Side-chain changes in a minibinder against a C-deglycosylation enzyme subunit

The target was the C-deglycosylation enzyme beta subunit from Spirosomataceae, or possibly one domain of it.

Target sequence: MYEKYMIVPERAKKTEKGFEIGARLPYYRGVSLSMVEEIEVSLDGETLPQSDVAITVHGNTYNLEQRENETDDRWEMGEVATLSVAKAGDLSAGEHTIGLKINLRIGYMPFPSIRVFEKKVNF

Starting binder sequence: GPKLEVDMPEKEFFGYMGRIKKSMDNGDRKEFAKTADEFFKAMMKYAETPKSLQMTKKQHPKIQRALKAGVSLDSIMQQIFEFVMQ

Predicted complex (target, then binder):
Amino acid sequence: MYEKYMIVPERAKKTEKGFEIGARLPYYRGVSLSMVEEIEVSLDGETLPQSDVAITVHGNTYNLEQRENETDDRWEMGEVATLSVAKAGDLSAGEHTIGLKINLRIGYMPFPSIRVFEKKVNF
Amino acid sequence: GPKLEVDMPEKEFFGYMGRIKKSMDNGDRKEFAKTADEFFKAMMKYAETPKSLQMTKKQHPKIQRALKAGVSLDSIMQQIFEFVMQ
Repeated sequence: MYEKYMIVPERAKKTEKGFEIGARLPYYRGVSLSMVEEIEVSLDGETLPQSDVAITVHGNTYNLEQRENETDDRWEMGEVATLSVAKAGDLSAGEHTIGLKINLRIGYMPFPSIRVFEKKVNF
Repeated sequence: GPKLEVDMPEKEFFGYMGRIKKSMDNGDRKEFAKTADEFFKAMMKYAETPKSLQMTKKQHPKIQRALKAGVSLDSIMQQIFEFVMQ
């Protein structure tokens, strides 16, 4: 049930470098950005390089390396982050299918929290 | 396929979850219990299948019993979260 809220289609838009989508943390507590092990985005079945995904929270944008080292800024429950994805080539207007995997390392848990969802969005 | 099929509007869902989390953070057991009760009633309202309604009806009194038994609010919040992740 909860995974269906991970993708926020109202923030989907084209950008000069690719596209943006809204994403919600799939956890009931906040996490530091360094606890986010993976953010995997797919577009119409194509998995995009994770190094091409940046996250914006509180007006601050973090690429993969910056996110991995960010221990102070947090992604909170219910808070919508912006995922900015670099993708060369034309992105057609209209309906596309976004896949999102979020992998969290929660320090007191013996295994990762991995949540996956797919949703149609319009650009 | 999905086990729990509840079509609660996003704003309403995160309204409840936000209030529950805030009451947990403040240690406010009365507000937590009130909001959790409202949340489970809304879950029953938006349940899309007889199975999801049955699952929700089973979980609600378990949460109420845990609250009455003095179980920590963090543990109860985790139980609510695990339920909605189904």

Every structure described here, and every gain, loss or lack of change in binding, was estimated by computation rather than measured.

The first mutant combined V6->W and M85->D in the binder, and computed binding went down relative to the starting design. W6 retained the valine's contact with target M1 and backbone hydrogen bond to target K4. In helix 4, D85 formed a salt bridge with target R115 and still touched Y2, but gave up the methionine's packing against E3 and R115. The new charge pair may not have repaid that loss, and the starting design remained the running best.

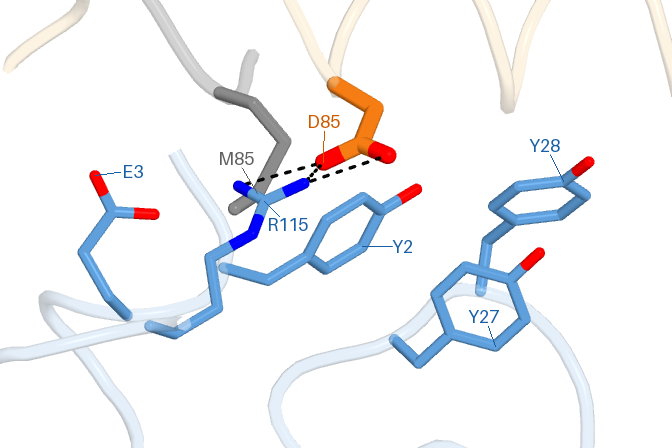
M85->D beside target Y2, E3 and R115, with the old side chain in gray, the new one in orange and target residues in blue. Only one of the repeated predictions is pictured each time, with dashes for its possible hydrogen bonds; the discussion ignores those that don't recur across predictions.

With E10->A and F14->L in helix 1, predicted binding was reduced. Alanine still touched target Y5 but could not form the glutamate's salt bridge with R24. F14 had lain against target Y2, Y5, R24 and G78, whereas the smaller leucine reached only R24. Either the missing charge or the missing ring could have accounted for the decline.

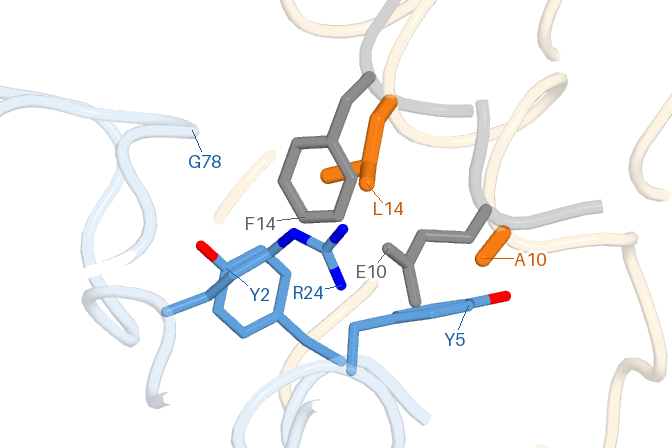
E10->A and F14->L with target Y2, Y5, R24 and G78.

The mutant carrying M43->I and Q78->H was superior by the score. Neither position changed partners: I43, in helix 2, lay against target M1, and H78, in helix 4, against target Y28. The gains appeared in the binder's N-terminal loop, where K3 paired with target E3, L4 formed a backbone hydrogen bond with M1, and M8 came to touch M1. The benefit may therefore have been indirect, and could not be assigned to one change. Both were carried forward in the new running best.

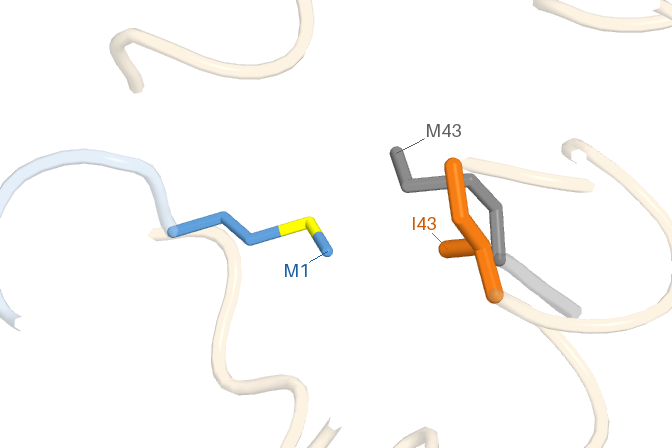
M43->I next to target M1.

Introducing V6->F and V84->F made predicted binding much weaker. Both phenylalanines preserved the valines' backbone hydrogen bonds and contact with target M1, and F84 also touched Y2. However, the binder's N-terminal loop lost the L4 hydrogen bond to M1, along with the salt bridges from K3 to target E3 and from D7 to target K4. Extra bulk around the target's N-terminus may have unsettled this loop.

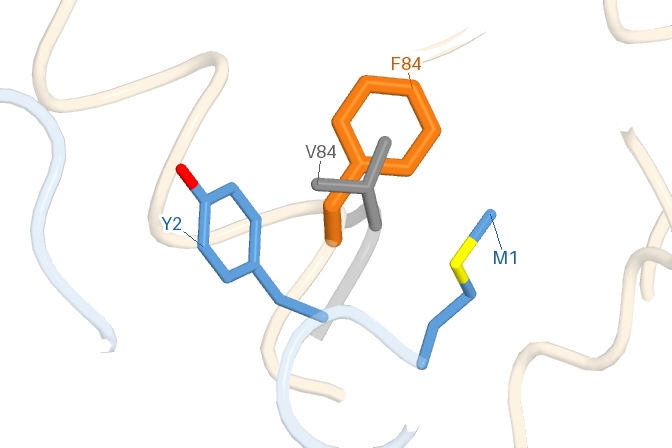
V84->F beside target M1 and Y2.

The predicted effect of K3->A with M24->D was strongly negative. Alanine removed the loop's salt bridge to target E3. M24, in helix 1, had rested against target Y28 and R29, but aspartate made no lasting contact, even with the arginine available as a partner. It was probably too short and polar to replace a methionine there.

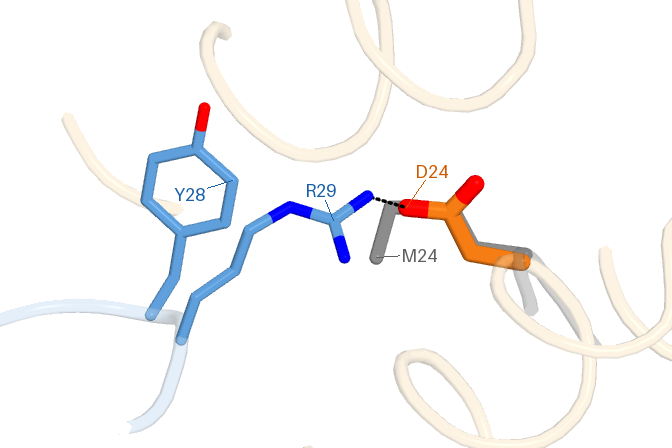
M24->D with target Y28 and R29.

When M8->Y was paired with F13->H, computed binding fell sharply. The complex could not be modelled reliably, so the new contacts were unknown. In the running best, binder M8 touched target M1 and made a backbone hydrogen bond to Y5, while F13 lay against M1, Y2 and Y5. A more polar ring at position 13 plausibly suited this largely hydrophobic cluster poorly.

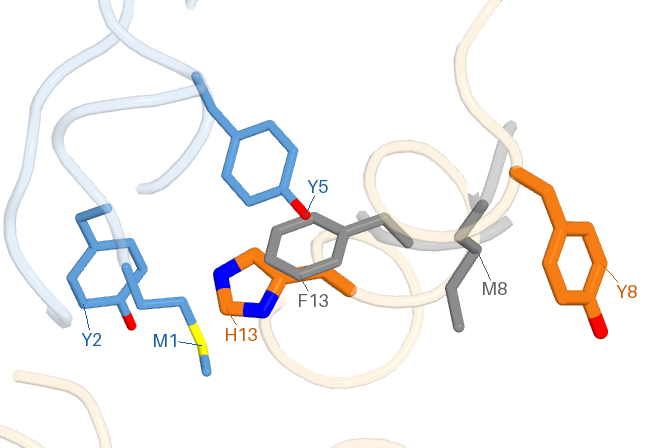
M8->Y and F13->H near target M1, Y2 and Y5.

L4->E together with F13->M gave a mutant that was far inferior by the score. Glutamate lost both the leucine's packing and its backbone hydrogen bond with target M1. The new methionine still met target Y2 and Y5 but no longer M1, and binder V6 also lost its hold on M1 and K4. The shared losses suggested that enclosing target M1 with nonpolar side chains mattered.

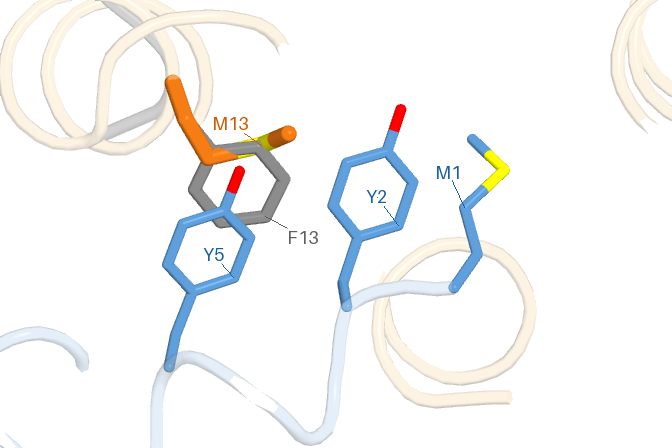
F13->M with target M1, Y2 and Y5.

Predicted binding was weaker with M24->F and D74->M. In helix 4, D74 had made a hydrogen bond to target Y28 and a salt bridge to R29, neither of which methionine replaced. F24 also failed to stay in contact with those residues, and the neighbouring binder D25 lost its own salt bridge to R29. New contacts from binder E82 to Y28 apparently did not compensate.

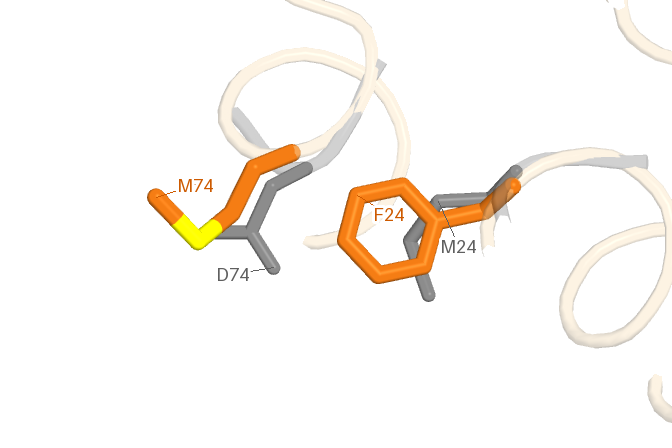
M24->F and D74->M, with the old binder overlaid on the new pose and no target residue near enough to be drawn.

For M77->L and E82->L, both in the binder's helix 4, the predicted effect was negative. L77 kept the methionine's contact with target Y28, but L82 surrendered the glutamate's salt bridge to R115 and found no new partner. The binder's K3 and D7 salt bridges also disappeared, so the decline may have reflected weaker charge pairing across the interface.

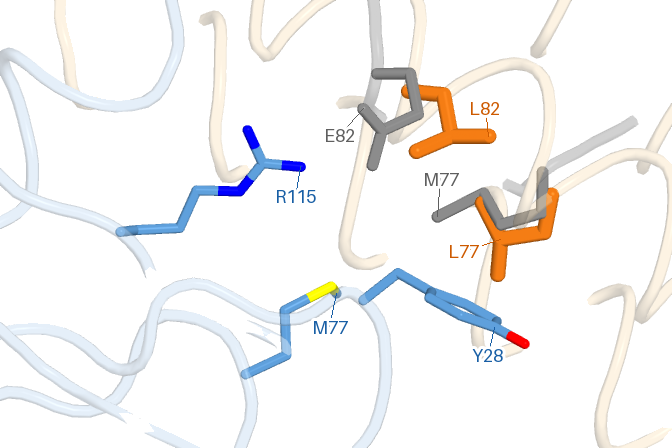
Binder changes M77->L and E82->L with target Y28, M77 and R115.

Computed binding went down steeply after D7->S and D74->Y. Serine only grazed target K4, with which the aspartate had formed a salt bridge. Tyrosine made a hydrogen bond to target R29 but lacked D74's charge and its bond to Y28, and binder M24 and D25 lost their contacts in the same region. A neutral hydrogen bond seemed a poor substitute for an acid beside R29.

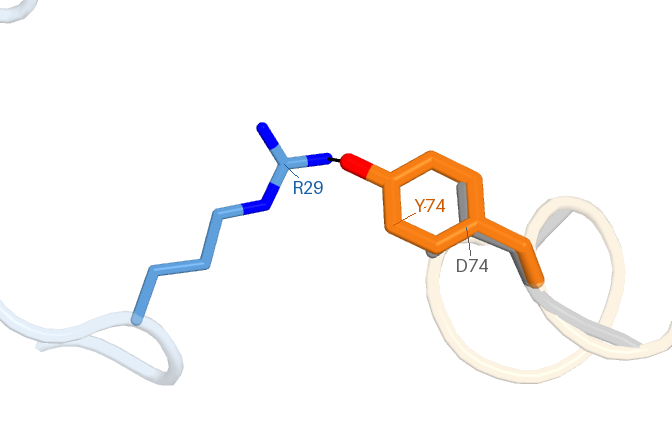
D74->Y and target R29, with the old binder overlaid on the new pose.

The changes F13->S and F81->S greatly reduced predicted binding. No dependable placement of the binder emerged. F13 had covered target M1, Y2 and Y5, and F81, in helix 4, had fitted against the target loop of P26, Y27 and Y28. Small polar serines presumably left both surfaces without a hydrophobic partner, although the cost of each could not be separated.

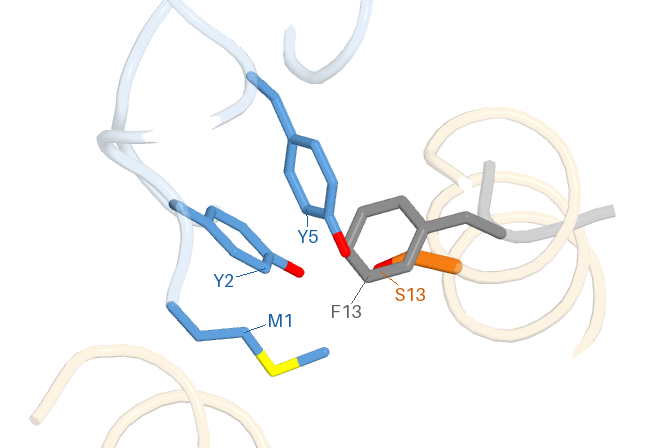
F13->S near target M1, Y2 and Y5.

A mutant with M24->Y and M77->I proved inferior by the score. Both binder methionines had touched target Y28, and M24 had also reached R29, but neither replacement engaged the target consistently. Binder D25 again lost its salt bridge to R29. A rigid ring and a beta-branched side chain may have followed this target loop less readily than the flexible methionines.

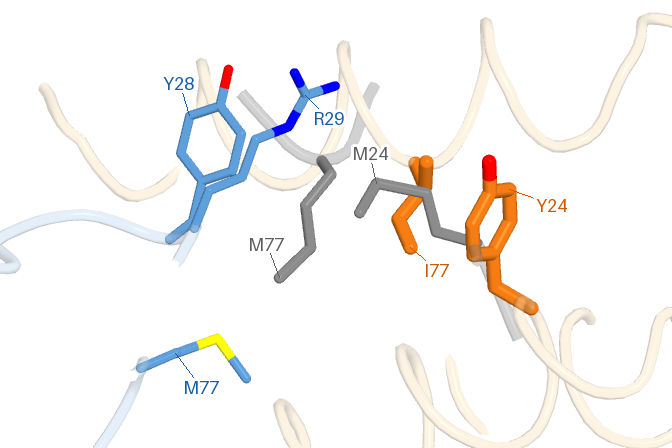
Binder changes M24->Y and M77->I with target Y28, R29 and M77.

Combining E10->F with M24->F left predicted binding far weaker. F10 still lay against target Y5 and R24 but could not make the salt bridge to R24. F24 once more lost touch with target Y28 and R29. Each change thus removed an interaction with a target arginine, and retained packing at position 10 was apparently not enough.

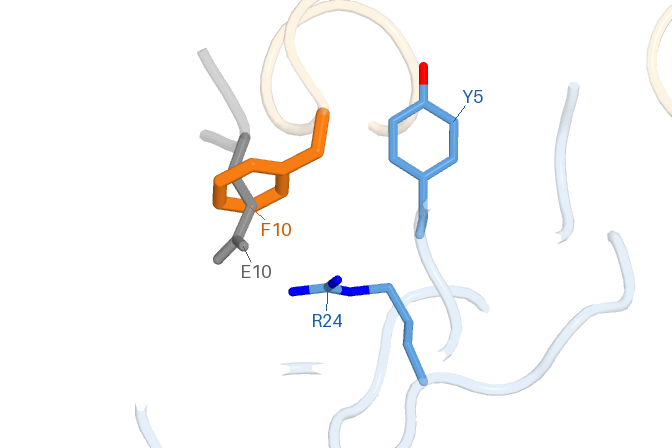
E10->F beside target Y5 and R24.

M8->W and D74->V had a large negative predicted effect. The binding pose was too uncertain for contacts to be read. Valine could not have supplied D74's polar bonds to target Y28 and R29, and tryptophan may have been too bulky for M8's place beside target M1 and Y5.

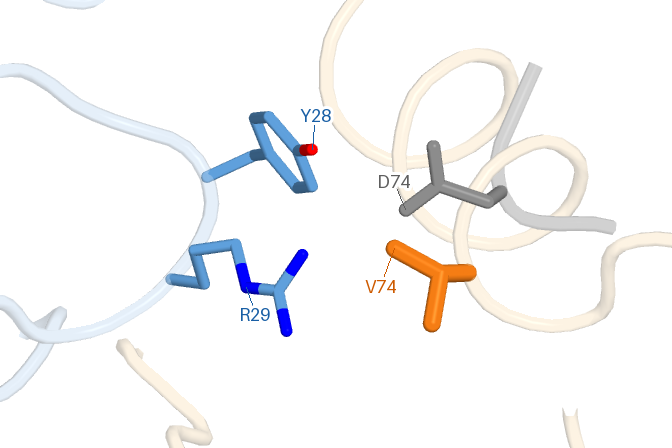
D74->V near target Y28 and R29.

With L4->V and F14->W, computed binding went down. The shorter valine kept the backbone hydrogen bond to target M1 but lost the side-chain packing. W14 retained all the phenylalanine's partners and added target M6, while binder M8 lost contact with M1 and binder E10 no longer packed against R24. The wider reach of the larger ring seemed not to offset these losses.

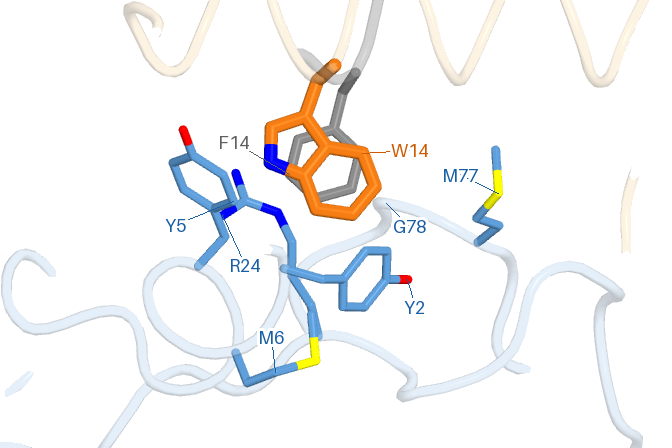
F14->W among target Y2, Y5, M6, R24, M77 and G78.

Predicted binding was improved by P9->I with E10->D. Like the proline, I9 only brushed target Y5 from the loop preceding helix 1. D10 preserved the packing against Y5 and R24 and the salt bridge to R24, while binder F14 gained contact with target M77 and D7 lost its salt bridge to target K4. The shorter acid or the removal of proline may have let helix 1 sit more favorably, but the contacts did not settle this. Both changes joined the running best.

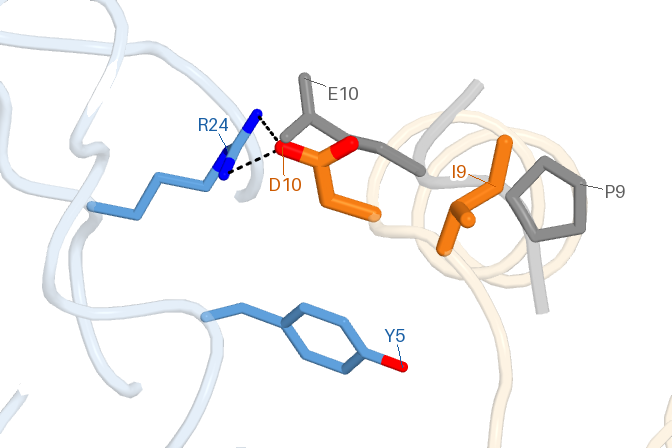
P9->I and E10->D with target Y5 and R24.

The mutant bearing I9->Y and F14->I showed a large drop in computed binding. Its position on the target could not be predicted with confidence. I9 had hardly engaged the target, whereas F14 had spanned target Y2, Y5, R24, M77 and G78. Losing that broad ring was the likelier cause, consistent with the reduced reach of leucine at the same position.

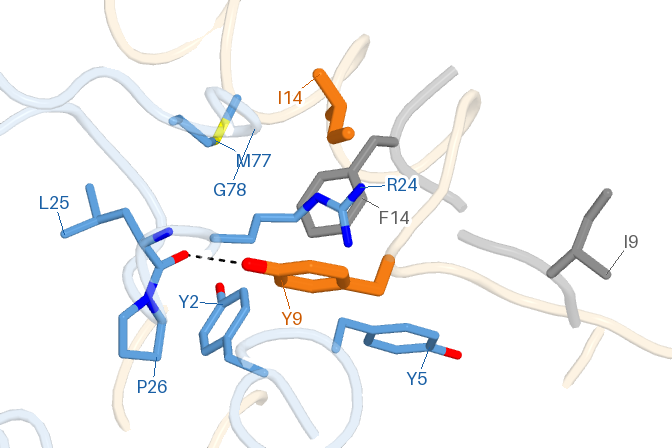
I9->Y and F14->I near target Y2, Y5, R24, M77 and G78.

After M8->W and I9->A, predicted binding was much reduced. W8 made a hydrogen bond to target Y5 but lost the methionine's packing against M1, and alanine gave up the isoleucine's marginal contact with Y5. Binder D10 also lost its packing on target R24, and F14 its contact with target M77, suggesting that the altered loop had shifted the start of helix 1.

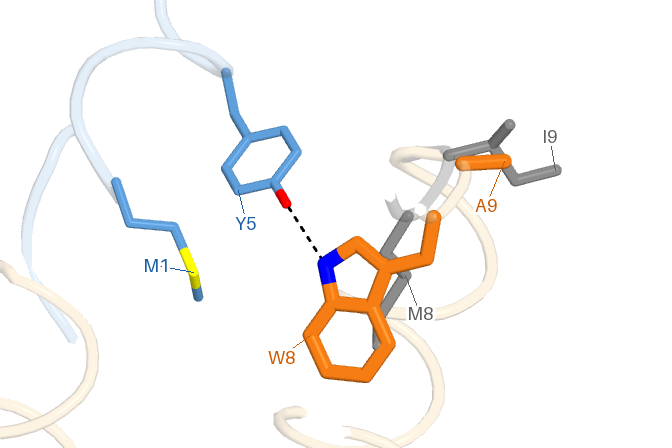
M8->W and I9->A beside target M1 and Y5.

The best design overall carried P9->I, E10->D, M43->I and Q78->H. It was far superior to the starting design by the score, and its interface was modelled with confidence.

Final binder sequence: GPKLEVDMIDKEFFGYMGRIKKSMDNGDRKEFAKTADEFFKAIMKYAETPKSLQMTKKQHPKIQRALKAGVSLDSIMHQIFEFVMQ

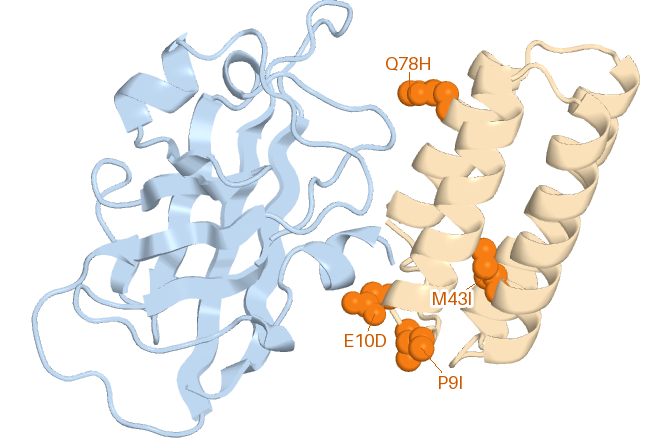
The whole final complex, with the target in pale blue, the binder in pale orange and side chains that differ from the start as orange spheres.

Taken together, the predictions favored a binder that enclosed the target's N-terminus. Binder L4, V6, M8, F13 and V84 surrounded target M1 with nonpolar side chains, while V6, M8, V84 and Q86 made backbone hydrogen bonds to the target's first few residues. Phenylalanines at binder positions 13, 14 and 81 covered the surface around target Y2, Y5 and P26 to Y28. Methionine suited position 24 beside target R29, position 77 beside Y28 and position 85 beside Y2, E3 and R115. Acids were favored at position 10, facing target R24, and at position 74, facing R29. Of the retained changes, D10 made a salt bridge, whereas I9, I43 and H78 were not among the main final contacts and may have acted indirectly.

The predictions disfavored aromatic residues at binder positions 6, 8, 24 and 84, smaller or polar replacements for the interface phenylalanines, and removal of the acids facing the target's arginines. Because every mutant carried a pair of changes, these preferences were inferences, and were best supported where several mutants pointed the same way.